Interviewer: A histidine on a target helix meets two of this nanobody's loops and its framework. The target is a DUF1805 domain-containing protein from a Bdellovibrionales bacterium.

Target sequence: MTLNGYEKMRLDLAMPLLIIRGKRGFVSNPYMNASVCSRKTKEACAIVAGEIHSHHEMIEAKVIEVSDTARALGVRVGMTGGEALARFK

Starting nanobody: QVQLQESGGGLVQAGGSLRLSCAASGTIDGVLLMGWYRQAPGKQREWVAGIVLDEDLEYADFVKGRFTISRDNAKNTVFLQMNSLKPEDTAVYYCNRYDLGVPSGDVPWGKGTQVTVSS

Predicted starting complex, target first:
């Protein structure tokens, strides 16, 4: 159990699929795009830039896409993954 | 605000060991990332090791089991045990934190602690 109530997930595909999930939403690398989150669920999601291989990189990486629900929570393109996670706690 | 102070660096022969300490002061609530970076002259600062989501340990590939990150039970101090040191490990070592709710760039880098490994 994490101190902050977040979960991290990793699936070792050819590039790792990486997710950090909070109570209100999650951050992912670009195996998906934010429009899928907006169309399919009420879930807030933010997609981070770059070729990342670990969750620490995800926390430091730049948000490049924001779902409608994540935008309503104050997430914006240009934030870091960590700043987006603060809105998803 | 949060202030970080690195200590424990020094001059050591190749194959030797050092233990670095990072003491944090100020409000510490909701730490997403806490860890160590290093910067050699003319190079970019790079990740060494850290504690992610206050739970999991992550190490850079070059560490290869030589360094171990740990923390004090009080959670205000993080340590980096550095064994089997190589000249390539020569750098200034910095600790840093990414706190929940603190905007990017608001946690200043400390002065760092110099590690020099002679052959």
């Amino acid at each position: 159990m994490t101190l902050n109530g977040y979960e991290k997930m990793r699936l070792d595909l050819a590039m790792p699929l990486l997710i950090i999930r909070g109570k209100r939403g999650f951050v992912s690398n670009p195996y998906m795009n934010a429009s899928v989150c907006s169309r399919k669920t009420k879930e807030a999601c933010a997609i981070v830039a770059g070729e990342i291989h670990s969750h620490h990189e995800m926390i430091e990486a730049k948000v490049i896409e924001v779902s409608d629900t994540a935008r309503a929570l104050g997430v914006r393109v240009g934030m870091t993954g960590g700043e987006a996670l603060a809105r998803f706690k | 605000q949060v202030q970080l102070q690195e200590s424990g660096g020094g001059l050591v022969q190749a194959g030797g060991s050092l233990r670095l300490s990072c003491a944090a002061s100020g409000t510490i609530d909701g730490v997403l990332l806490m860890g160590w970076y290093r910067q050699a002259p003319g190079k970019q600062r790079e990740w060494v090791a850290g504690i992610v989501l206050d739970e999991d340990l992550e190490y850079a590939d070059f560490v290869k089991g030589r360094f171990t990150i740990s923390r004090d039970n009080a959670k205000n101090t993080v340590f980096l045990q550095m064994n089997s040191l190589k000249p390539e490990d020569t750098a200034v070592y910095y600790c840093n934190r990414y706190d929940l709710g603190v905007p990017s760039g608001d946690v200043p880098w400390g002065k760092g602690t110099q590690v020099t490994v002679s052959s």

How do they fit together?

Designer: Every structure and outcome here is computed, and none is measured in a laboratory. That histidine, H56, touches the binder's L33 in CDR1, framework W47, and V52 and E58 in CDR2. Binder L53 rests against target Y6, K8 and I20, while CDR3 reaches target I59 and E83.

Interviewer: Each round changes the best design so far. What does Y98W in the binder's CDR3 do?

Designer: It ranks about the same, so tyrosine stays. The larger ring keeps target I59 and adds E60 and T80, while binder L32 shifts from target Y6 to I59.

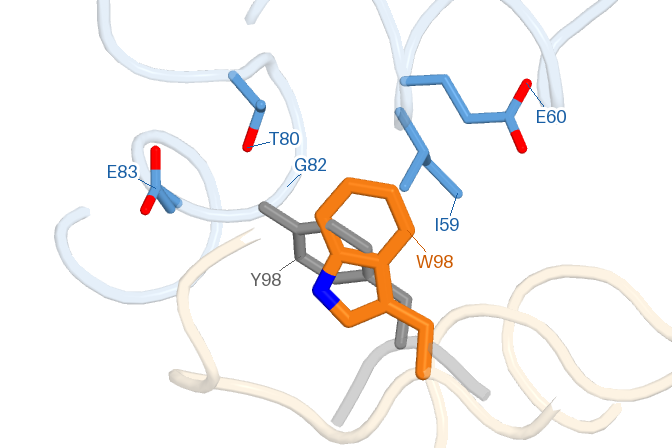
Y98W near target I59, E60 and T80, with the old side chain gray, the new orange and target residues blue. Dashes in these pictures mark polar contacts in a single prediction; only those that persist from model to model count as bonds in the text.

Interviewer: What about V52I and L53Y in CDR2, with S104R in CDR3?

Designer: That scores far below the start, with no reliable pose. Larger side chains may crowd target H56 or the Y6, K8 and I20 patch, but no change is isolated.

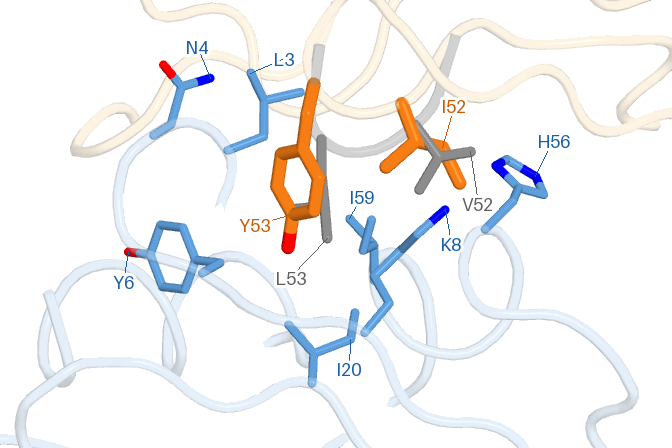
V52I and L53Y near target Y6, K8, I20 and H56.

Interviewer: And V52K alone?

Designer: It ranks far worse and cannot be placed confidently. Valine lies against target H56, where a long, charged side chain is probably hard to accommodate.

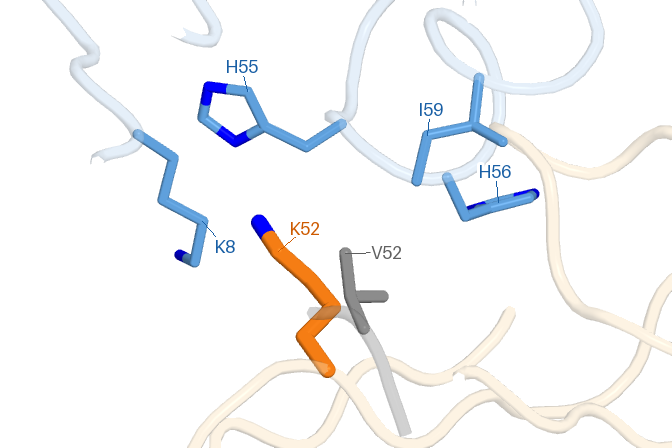
V52K laid onto the earlier pose, near target K8 and H56.

Interviewer: How do V31I in CDR1, E55S in CDR2 and Y98R fare?

Designer: They rank better and are carried forward. I31 loses a backbone hydrogen bond to target N4, S55 only brushes M1 and T2, and R98 leaves I59 to graze E60 and T80. Positive charge near the acidic E60 may help, but these faint contacts explain little.

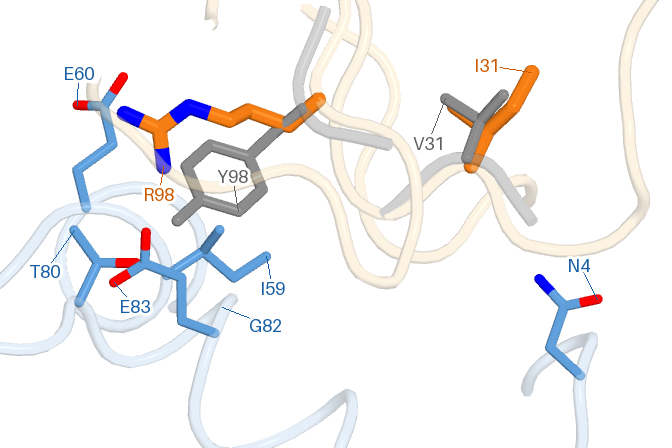
Y98R and V31I near target N4, E60 and T80.

Interviewer: Take L32G in CDR1, with S55K and S104T.

Designer: The ranking holds about level, and none is kept. Glycine gives up packing against target I59 and G82, K55 stays peripheral, and T104 loses hydrogen bonding to target E83. Gains elsewhere, including a salt bridge from binder E58 to target K8, may compensate.

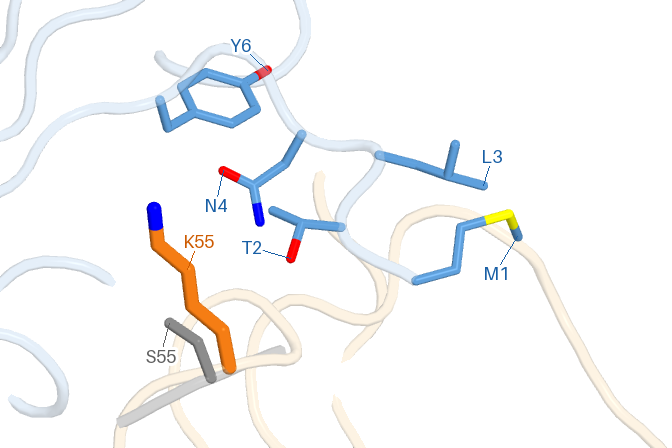
S55K near target T2 and Y6.

Interviewer: What follows from D54T in CDR2 with S104R?

Designer: The pair scores below the best design so far. T54 slips off target L3, and R104 keeps the backbone bond to E83 but lacks serine's side-chain bond. Either loss could matter.

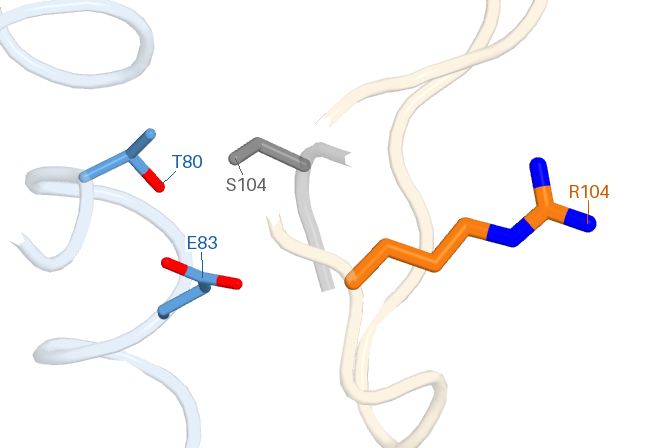
S104R beside target T80 and E83.

Interviewer: And G30Y and L32V in CDR1, with D54W?

Designer: They rank far worse, leaving no dependable pose. Bulky rings replace small residues near target N4 and L3, and the side chain meeting I59 and G82 shortens. The cause is unresolved.

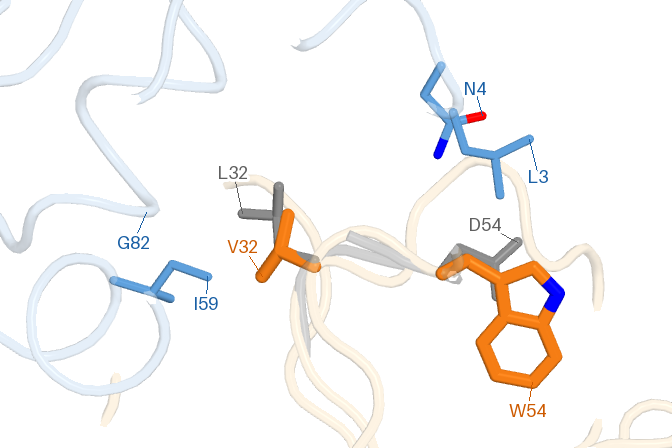
L32V and D54W near target L3, N4, I59 and G82.

Interviewer: What does D54Q do by itself?

Designer: It scores about even, so aspartate remains. Acid and neutral amide both lie against target L3.

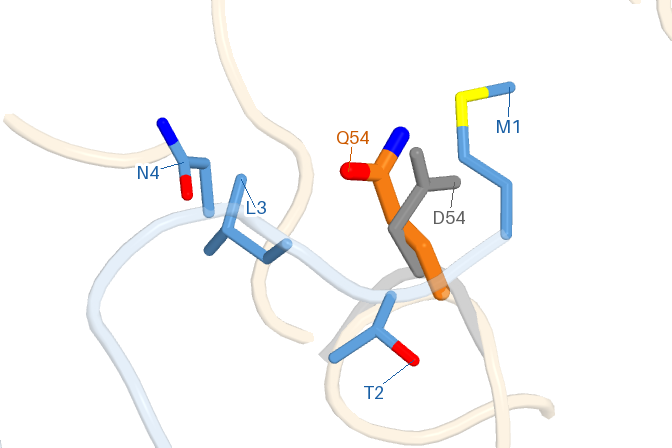
D54Q beside target L3 and N4.

Interviewer: How about N96I and G105S in CDR3?

Designer: Together they score above the best design so far, and both stay. Neither position had a steady contact, and now I96 rests against target E60. Binder L33 and Y37 let go of E60, while binder E58 gains the salt bridge to K8. Isoleucine looks the likelier contributor, though it is not tested alone.

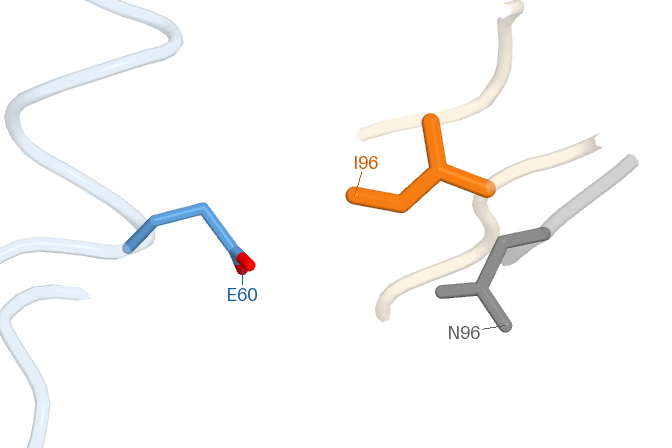
N96I beside target E60.

Interviewer: Then D56F in CDR2 with P103N in CDR3?

Designer: That ranks worse. F56 still touches target K8 but cannot pair with its charge, and binder E58 loses its bridge too. Position 103 only skims target E83 either way, so leaving K8 unpaired is a plausible cause.

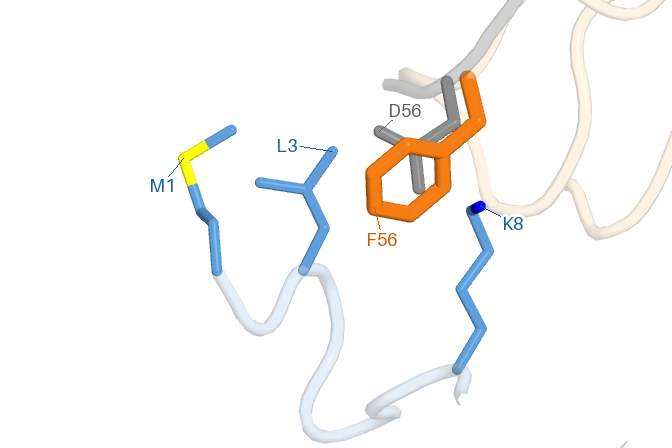
D56F near target L3 and K8.

Interviewer: What happens with L33F and S104R?

Designer: They score below the best design so far. F33 extends from target H56 to I59 and E60, and R104 bridges to E60. However, binder I96 loses E60 and binder L53 loses Y6, so the new contacts may displace more useful ones.

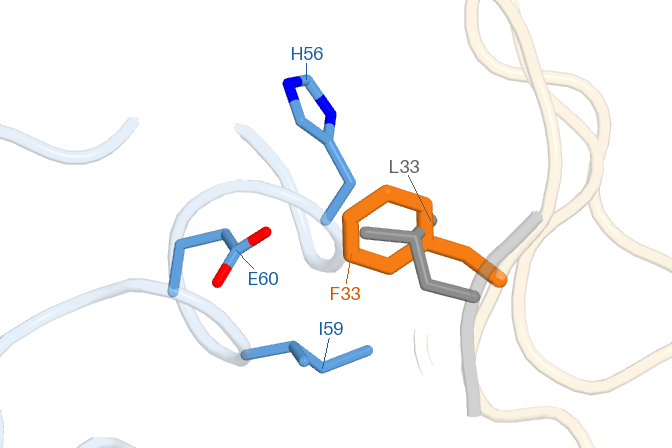
L33F beside target H56, I59 and E60.

Interviewer: And S55G with R98Y, restoring the tyrosine?

Designer: The result ranks worse. Y98 touches target I59, E60 and G82 and hydrogen-bonds to T80, but forfeits the salt bridge that arginine by now makes with E60. Glycine also loosens contact with target L3. Both could contribute.

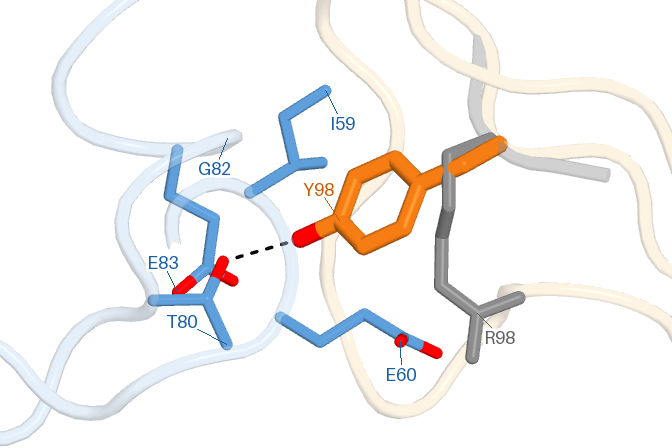
R98Y near target I59, E60 and T80.

Interviewer: Consider L33F, D54S and E58L.

Designer: This scores far below the best design so far, without a trustworthy pose. Leucine cannot reproduce glutamate's bonds to target K8 and H56, a likely cost, though the other changes cloud it.

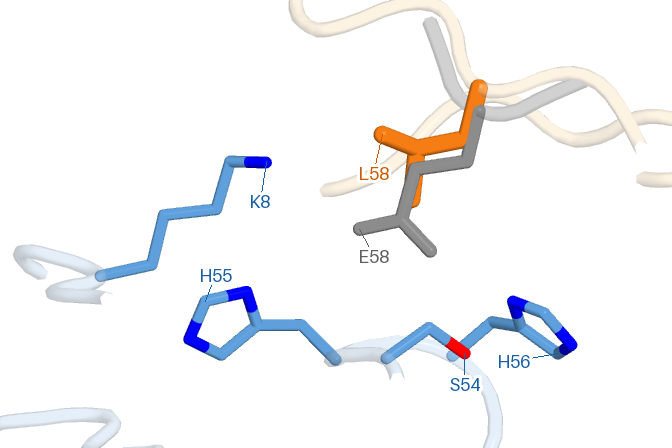
E58L laid onto the earlier pose, near target K8 and H56.

Interviewer: What of V52K, L53K and R98N?

Designer: They rank far worse, and the placement is uncertain. Lysines replace nonpolar residues against target H56, Y6 and I20, and asparagine cannot form a salt bridge with E60. Given its earlier result, V52K might suffice.

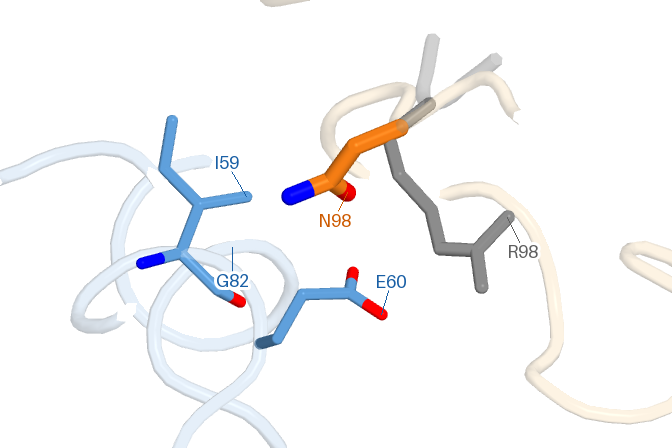
R98N laid onto the earlier pose, near target I59 and E60.

Interviewer: And L53F on its own?

Designer: Phenylalanine ranks worse. It keeps target Y6, K8 and I20 and adds L3, but binder E58 loses its bridge to K8. The ring may disturb that lysine.

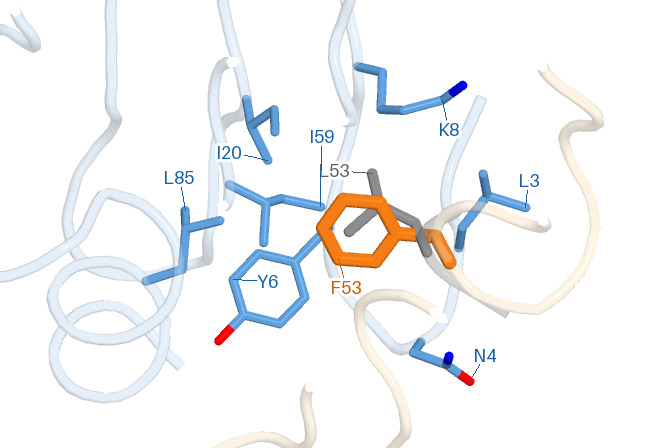
L53F among target L3, Y6, K8 and I20.

Interviewer: What does E58Q give?

Designer: Glutamine scores below glutamate. It preserves the hydrogen bonds to target H56 but loses the K8 salt bridge, suggesting that the charge itself matters.

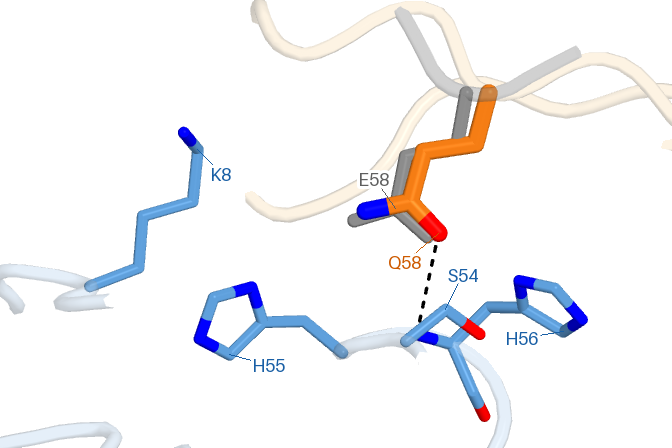
E58Q near target K8 and H56.

Interviewer: How does D54Q fare in the present background?

Designer: This round it ranks better and is kept. Position 54 moves from target N4 to L3, binder L53 gains a backbone-to-backbone hydrogen bond with L3, and binder S55 settles against T2. That closer fit apparently outweighs binder D56 losing its bridge to K8. Since D54Q was neutral before, its value seems to depend on the intervening CDR3 changes.

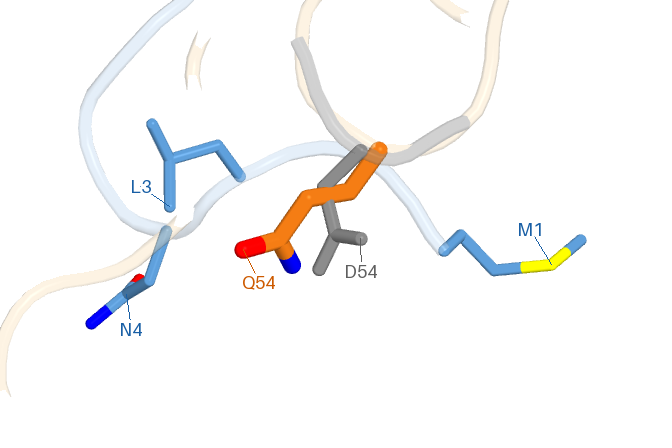
D54Q near target M1, L3 and N4.

Interviewer: And Q54L with P103H?

Designer: They rank far worse. L54 still touches target L3, and H103 leans on E83, but binder L53 loses its hold on L3, backbone bond included, and S55 leaves T2. That loosening may be responsible, through either change.

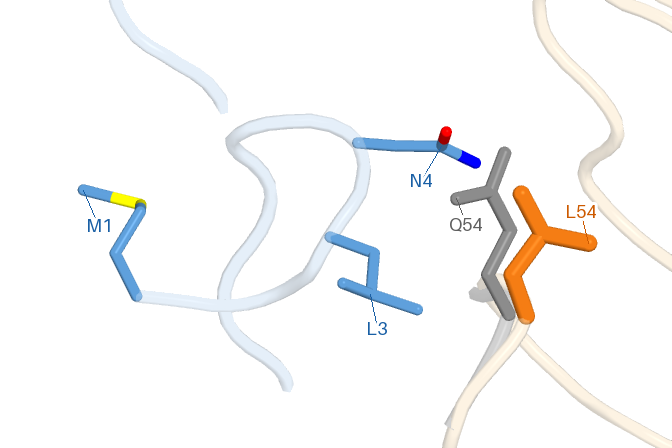
Q54L near target M1, L3 and N4.

Interviewer: What about D29E and L33I in CDR1, with E58V?

Designer: They score far below the best design so far, and no convincing pose emerges. D29 had paired with target K89, and L33 lay against H56 and I59. Those changes are conservative, so suspicion falls on valine, which cannot make glutamate's polar bonds.

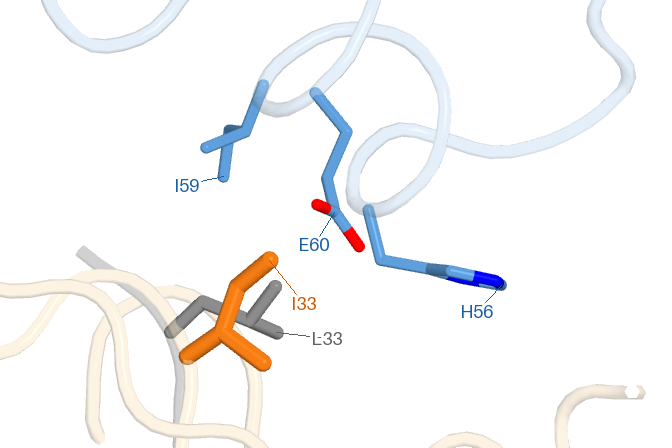
L33I beside target H56, I59 and E60.

Interviewer: Which design comes out on top?

Designer: The one carrying V31I, D54Q, E55S, N96I, Y98R and G105S. It ranks far better than the start, with a confidently predicted interface.

Final sequence: QVQLQESGGGLVQAGGSLRLSCAASGTIDGILLMGWYRQAPGKQREWVAGIVLQSDLEYADFVKGRFTISRDNAKNTVFLQMNSLKPEDTAVYYCIRRDLGVPSSDVPWGKGTQVTVSS

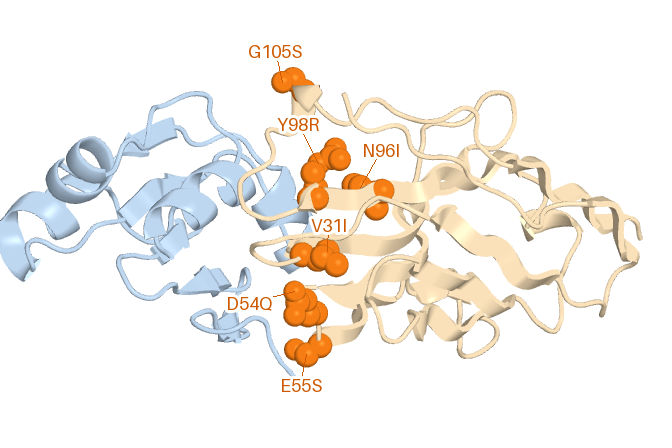
The final complex, with the target pale blue, the binder pale orange and side chains that differ from the start as orange spheres.

Interviewer: So what does this target want from a binder?

Designer: The predictions favor glutamate at binder position 58, pairing with target K8 and hydrogen-bonding to H56. They favor modest nonpolar side chains nearby: binder L33 and V52 against H56, and L53 against L3, Y6 and K8. Glutamine at 54 appears to help CDR2 lie along the target's N-terminus. In CDR3, isoleucine at 96 and arginine at 98 offer target E60 packing and opposite charge, although each arrives alongside other changes.

They disfavor lysine at binder position 52, an aromatic ring at 53 and loss of the charge at 58. Every variant with arginine at 104 also ranks worse, though that change is never isolated. Larger rings often touch more of this target without improving predicted binding.